Student: The target is a DUF7848 domain-containing protein from Streptomyces: MTVRAVLRHVRQVMRRHPSAETTATARCLDPDCRWTAAPTGNADVCTDMCIEHTGRTGHTTFLREFSEVAVVERVP

The starting nanobody, numbered sequentially, is: QVQLVESGGGLVQAGGSLRLSCAASGFIDDDNYIWWYRQAPGKEREWVAAISLATGKTWYADSVKGRFTISRDNAKNTVYLQMNSLKPEDTAVYYCNVAVLDRSGRRNRYWGQGTQVTVSA

The predicted pose of the binder on its target:
Amino acid sequence: MTVRAVLRHVRQVMRRHPSAETTATARCLDPDCRWTAAPTGNADVCTDMCIEHTGRTGHTTFLREFSEVAVVERVP
Amino acid sequence: QVQLVESGGGLVQAGGSLRLSCAASGFIDDDNYIWWYRQAPGKEREWVAAISLATGKTWYADSVKGRFTISRDNAKNTVYLQMNSLKPEDTAVYYCNVAVLDRSGRRNRYWGQGTQVTVSA
């Protein structure tokens, strides 16, 4: 018997709300750099923009912010 | 002071095409992007596409990939959104925007007025 089997009757999971927009932003933390990635609906795009910035500048450290709407659902 | 003006919207039948323009005036730094968003009635504004002003690289939302193409005319500081194979679900007001550095080092979004695209069945 696994812990999953015991918890199945009360198991809840969090899922991203399928109709709500996710948002990802980023800014470069290199001194005196003012680069940002403005909000997108796709975190992979935000990541790719950071990688592009690194390729152009050599700057490697970013603050990323991610937001989503999520719902808690019971798993049958 | 940055200003954006969208144009090229209109009424088109499903399967048709439109080309939107985003004309920017004022200073925009080279390390920036031009973004397209759209908003259908009763829905939240959603991201559609982006282009890097530094490199010309492009990105698309999954719902438009393969049908929409974003491009840029460097000489005129104008960005285009070519929309092909249009569907009624593409009906929305389309906005371009840019996030421009202010004097405090924050980026502020500047939006155009929007251009209406209506796709009839």

Tutor: All structures and binding outcomes here are computed, not measured.

Student: What does Tyr33Gly do in the binder's CDR1?

Tutor: Predicted affinity is about unchanged. Tyr33 hydrogen-bonds to target Trp35 and lies against it and Met49, while glycine makes no lasting contact. New contacts elsewhere, including binder Leu101 with target Arg27, may compensate.

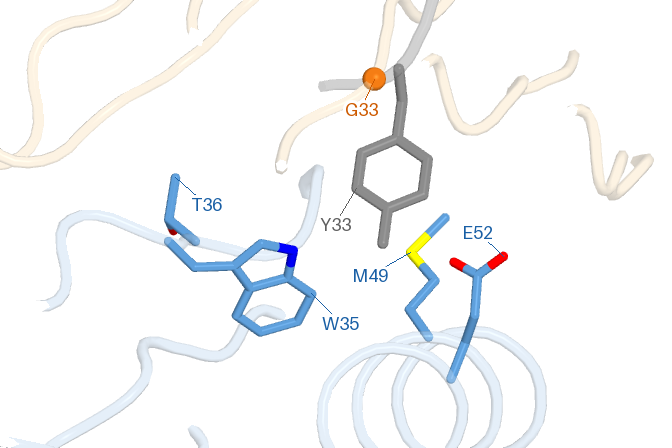
Tyr33Gly near target Trp35 and Met49, with the old side chain gray, the new orange and target residues blue. Dashes in these pictures mark polar contacts in a single prediction; the text follows the consensus of the predictions, so the two can differ.

Student: And Trp59Leu in CDR2?

Tutor: Computed binding holds level. Tryptophan covers Val45, Met49 and Glu52 on the target's helix and hydrogen-bonds to Asp48. Leucine only rests against Asp48, though binder Trp35 now reaches target Val45, perhaps offsetting the loss.

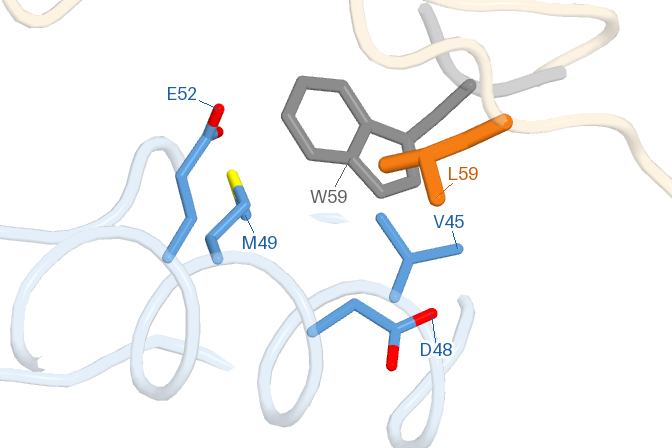
Trp59Leu beside target Val45, Asp48, Met49 and Glu52.

Student: What about Tyr33Leu?

Tutor: Predicted binding is far weaker, and no reliable pose emerges. Losing tyrosine's contacts with target Trp35 and Met49 cannot be the whole reason, since glycine is tolerated. Leucine's branched shape may fit badly.

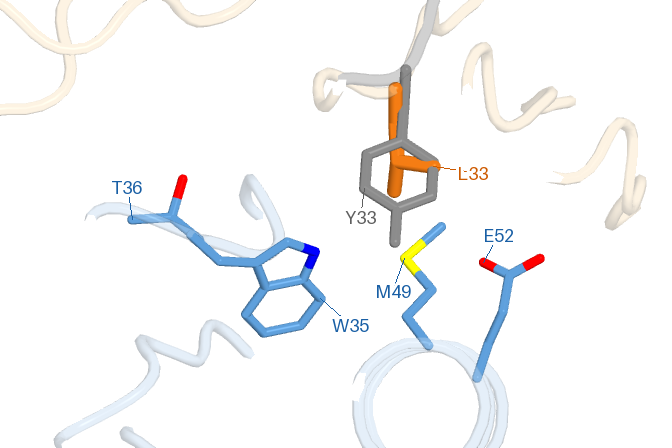
Tyr33Leu overlaid on the baseline pose, near target Trp35 and Met49.

Student: Suppose Ala50Asn in CDR2 comes with Arg109Asn in CDR3?

Tutor: The mutant is comparable by the score. Either residue at 50 only grazes target Met49, and asparagine at 109 gives up just a faint contact with target Ala38 and Pro39.

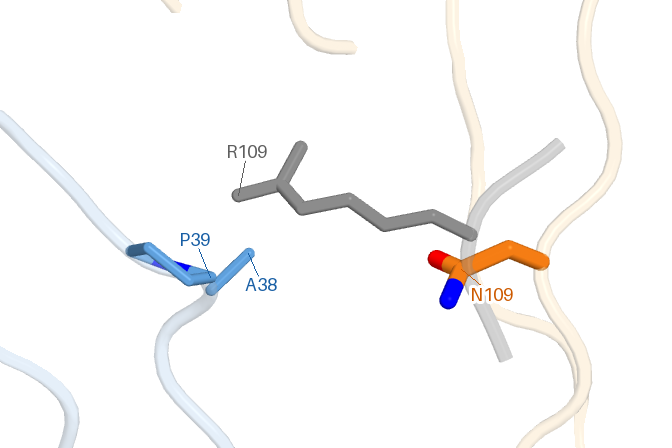
Arg109Asn near target Ala38 and Pro39.

Student: How does Leu101Ser in CDR3 fare?

Tutor: Predicted affinity hardly moves. Serine keeps leucine's contact with target Arg34 and adds a hydrogen bond to its backbone, while binder Arg107 loses one there. That looks like an even trade.

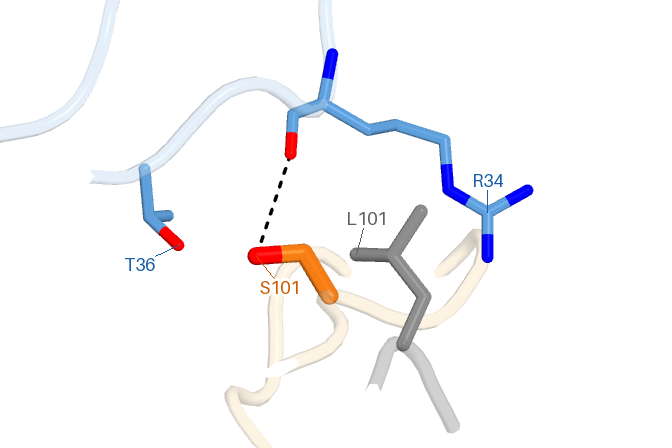
Leu101Ser beside target Arg34 and Thr36.

Student: And Val100Ile with Asp102Thr, in the same loop?

Tutor: Computed binding goes up, and this mutant becomes the baseline. Neither old residue touches the target consistently. Ile100 now brushes target Arg34 and Thr36, and Thr102 brushes Arg34. Such light contacts explain little; the loop may settle differently, and neither edit can be credited alone.

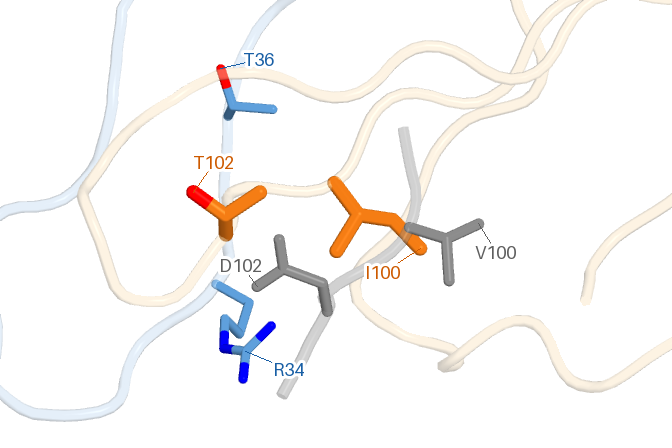
Val100Ile and Asp102Thr near target Arg34 and Thr36, with the old binder overlaid on the new pose.

Student: What happens with Gly105Arg in CDR3?

Tutor: Predicted affinity is higher, so the edit joins the baseline. Glycine merely skims target Arg27. Arginine hydrogen-bonds to it through its own backbone, bonds to the backbones of target Cys28 and Leu29, and leans on Leu29. A long side chain rich in hydrogen-bond donors plausibly suits the exposed backbone where this strand ends.

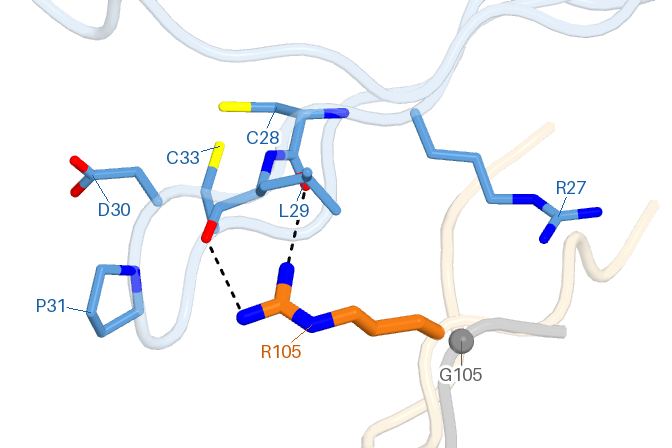
Gly105Arg beside target Arg27, Cys28 and Leu29.

Student: What does Ala54Trp do in CDR2?

Tutor: It is predicted to impair binding greatly. Alanine sits against target Arg56, whereas tryptophan spreads over Glu52, Gly55 and Arg56. Meanwhile, binder Tyr37 loses its packing with target Pro39, and Leu101 loses contacts with target Arg27 and Arg34. The bulky ring may shift the whole binder.

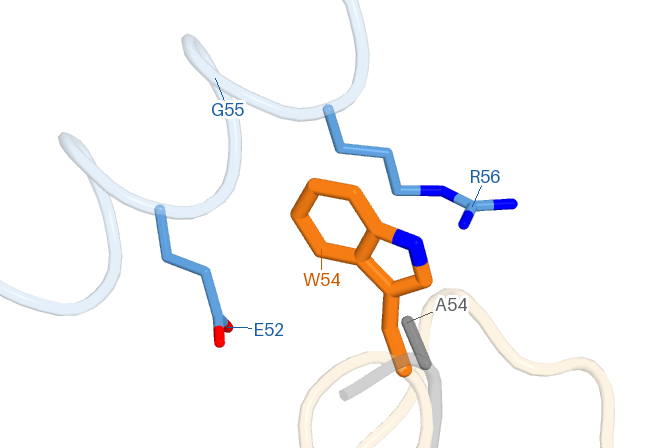
Ala54Trp against target Glu52, Gly55 and Arg56.

Student: How about Ser52Asp in CDR2 with Ala99Thr in CDR3?

Tutor: Computed binding drops sharply, leaving no dependable pose. Ser52 lies just beside target Glu52, and Ala99 beside target Thr36 and Ala38. Aspartate could repel the glutamate, or either larger residue could crowd its site; the pair cannot distinguish these.

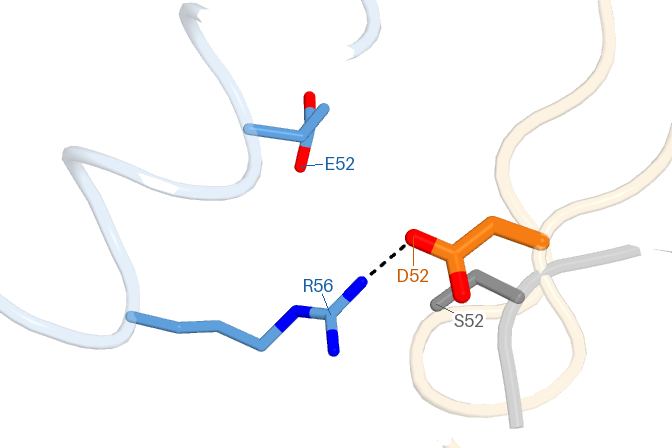
Ser52Asp near target Glu52 and Arg56.

Student: And Ser52Arg with Thr55Asn, both in CDR2?

Tutor: This mutant is far inferior by the score, and its placement is uncertain. The edits replace both the serine near target Glu52 and the threonine that hydrogen-bonds to it. Arginine offers a complementary charge but may lack room, though either edit could be responsible.

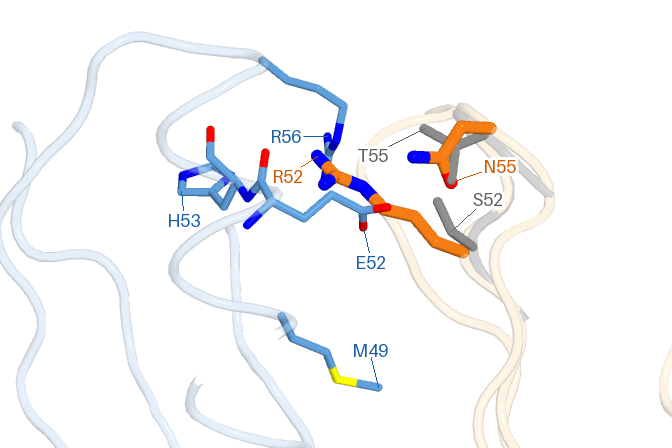
Ser52Arg and Thr55Asn overlaid on the baseline pose, near target Glu52 and Arg56.

Student: What comes of Arg109Gly?

Tutor: Predicted affinity is much lower, with no trustworthy pose. In this baseline Arg109 rests on target Pro39, a firmer contact than when asparagine was tolerated. Glycine removes that support and may also loosen CDR3.

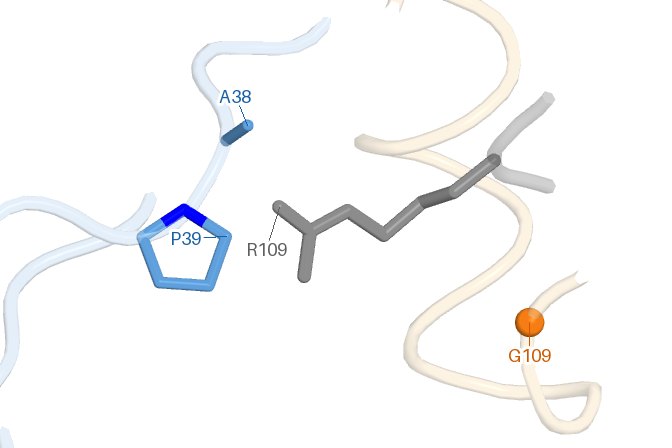
Arg109Gly overlaid on the baseline pose, near target Ala38 and Pro39.

Student: What about Ser52Leu alone?

Tutor: Predicted binding is far weaker. Leucine presses on target Glu52 and Arg56, where serine only skirts Glu52. Binder Thr55 loses its hydrogen bond to that glutamate, and Ala54 its contact with target Arg56. Added bulk seems to displace the neighbors.

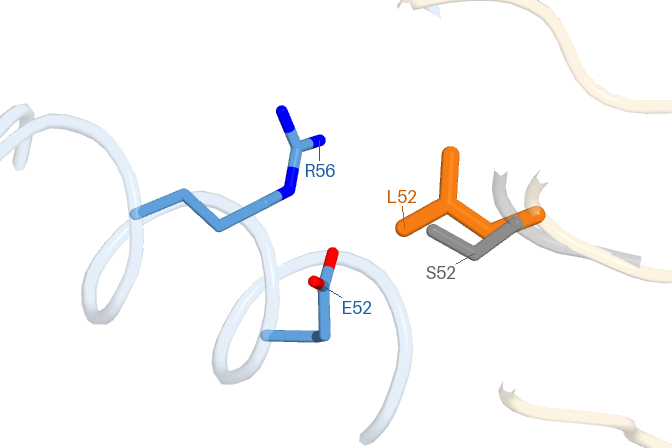
Ser52Leu against target Glu52 and Arg56.

Student: And Asp31Ser in CDR1 with Ala99Ser?

Tutor: Computed binding goes down. Asp31 forms a salt bridge with target Arg56, hydrogen-bonds to His53 and lies against the target's Trp35; serine keeps only a light touch on that tryptophan. Contacts at 99 stay similar, so the lost charge is the likelier cause, though it is not isolated.

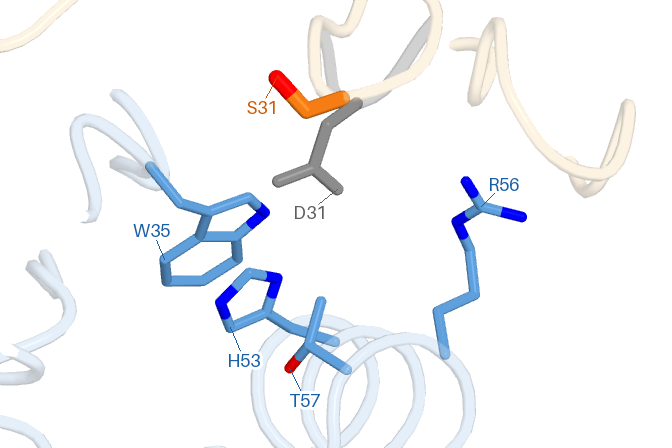
Asp31Ser near target Trp35, His53 and Arg56.

Student: How does Arg109Lys compare?

Tutor: It is inferior by the score. Lysine keeps the charge but loses the contact with target Pro39, while binder Arg105 lets go of target Leu29. Arginine's flat tip and longer reach may matter more than charge.

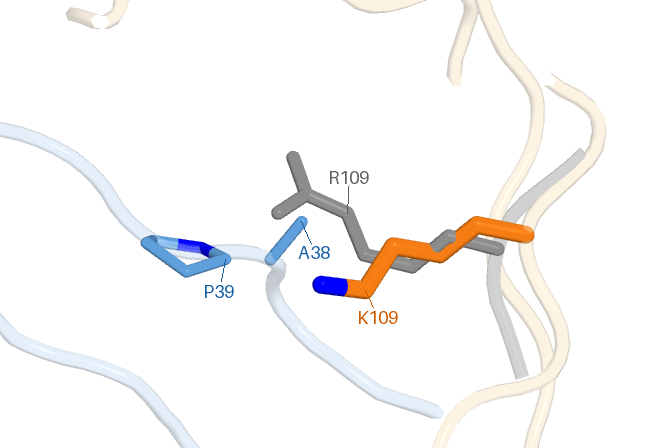
Arg109Lys near target Ala38 and Pro39.

Student: And Lys57Arg in CDR2?

Tutor: Predicted binding is essentially the same. Both residues form a salt bridge with target Asp48, so either positive group appears to serve.

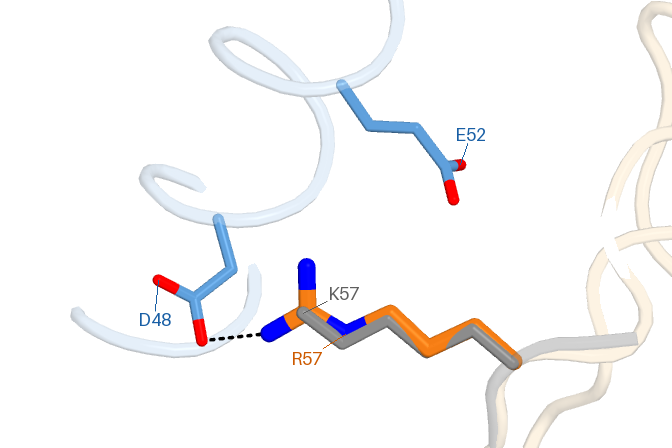
Lys57Arg beside target Asp48 and Glu52.

Student: What do Ala99Asp and Arg109Ser do together?

Tutor: Predicted affinity is lower. Asp99 sits more closely than alanine against target Ala38, whose methyl group offers a charge no partner. Ser109 loses target Pro39, and binder Leu101 loses its backbone hydrogen bond with target Arg34. Either edit could contribute.

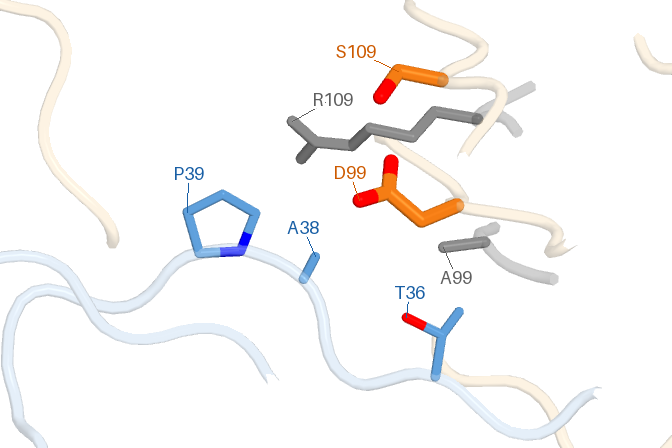
Ala99Asp and Arg109Ser near target Thr36, Ala38 and Pro39.

Student: What about Trp35Tyr in the binder's CDR1?

Tutor: Computed binding stays about level. Tryptophan contacts target Ala37, Ala38, Thr40 and Met49. Tyrosine keeps all but Ala37 and hydrogen-bonds to the Ala38 backbone, so one ring seems to stand in for the other.

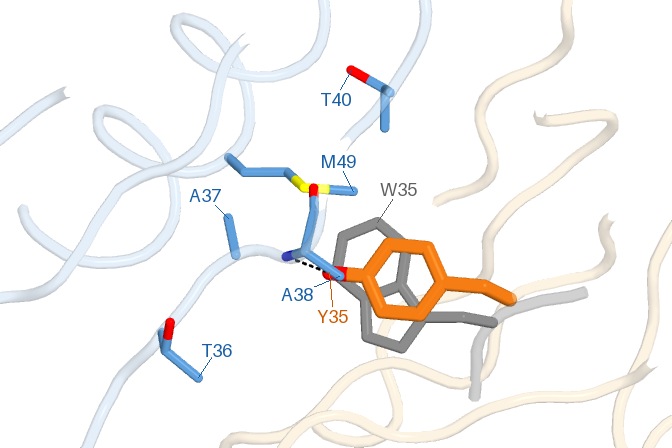
Trp35Tyr among target Ala37, Ala38, Thr40 and Met49.

Student: And Ser52Phe?

Tutor: The edit is predicted to impair binding severely, and no convincing pose remains. Every larger residue tried here accompanies a large drop, suggesting little space beside target Glu52.

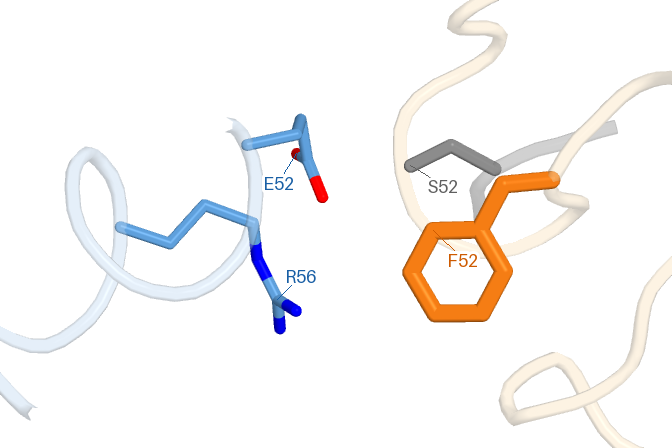
Ser52Phe near target Glu52 and Arg56.

Student: What does Trp35Val do in the binder?

Tutor: Predicted binding is stronger, and the edit is kept. Valine gives up tryptophan's broad contact and just brushes target Ala38. However, binder Tyr33 now settles on target Ala37 and Ala38, and framework Trp47 reaches target Gly41. Some contacts are lost elsewhere, but removing the ring may let its neighbors fit more closely.

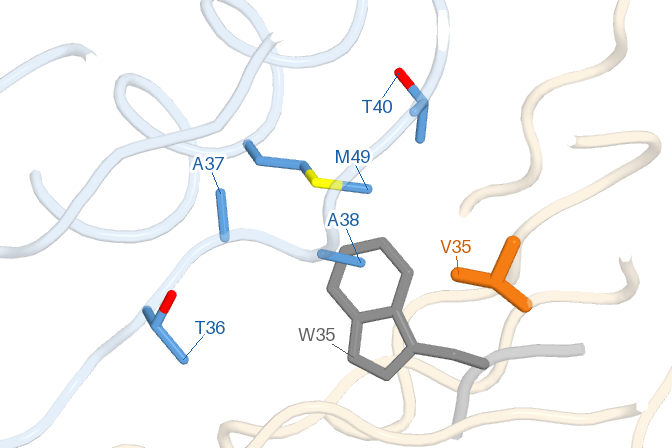
Trp35Val among target Ala37, Ala38, Thr40 and Met49.

Student: Which design comes out best overall?

Tutor: The one carrying Trp35Val, Val100Ile, Asp102Thr and Gly105Arg. Its predicted affinity is far higher than the starting design's, with moderate confidence in the modelled interface.

Its sequence is: QVQLVESGGGLVQAGGSLRLSCAASGFIDDDNYIVWYRQAPGKEREWVAAISLATGKTWYADSVKGRFTISRDNAKNTVYLQMNSLKPEDTAVYYCNVAILTRSRRRNRYWGQGTQVTVSA

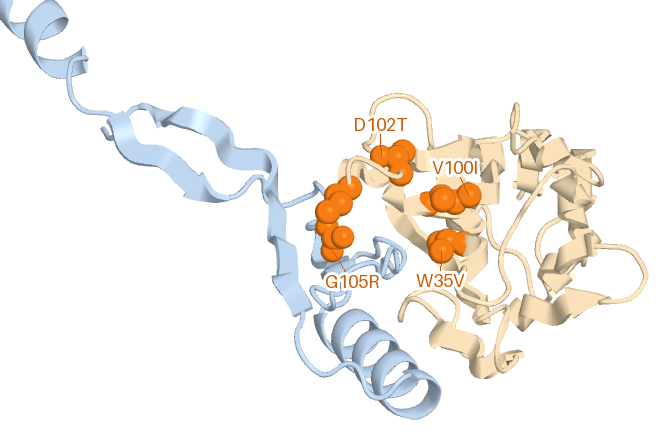
The final complex, with the target pale blue, the binder pale orange and side chains that differ from the start as orange spheres.

Student: So what does this target want from a binder?

Tutor: Along the target's helix, the predictions favor matched charges: binder Asp31 facing target Arg56, and lysine or arginine at 57 facing target Asp48. They also favor small residues at binder 52 and 54, with Ser52 and Thr55 hydrogen-bonding to target Glu52.

The binder's aromatic Tyr33, Tyr37, Trp47 and Trp59 cover the target's loop from Trp35 to Asn42 and the adjoining helix, although glycine at 33 and leucine at 59 are tolerated in the starting design. At binder 35, valine is preferred to either ring tested.

In CDR3, the predictions favor Ile100 with Thr102, Arg105 to hydrogen-bond with the backbone around target Cys28, and Arg109 against target Pro39. Binder Leu101 and Arg107 add contacts around target Arg27 and Thr36. The changes to avoid are bulk at binder 52 or 54, leucine at 33 and shortening Arg109 in the improved loop, and probably also removing the charge at 31.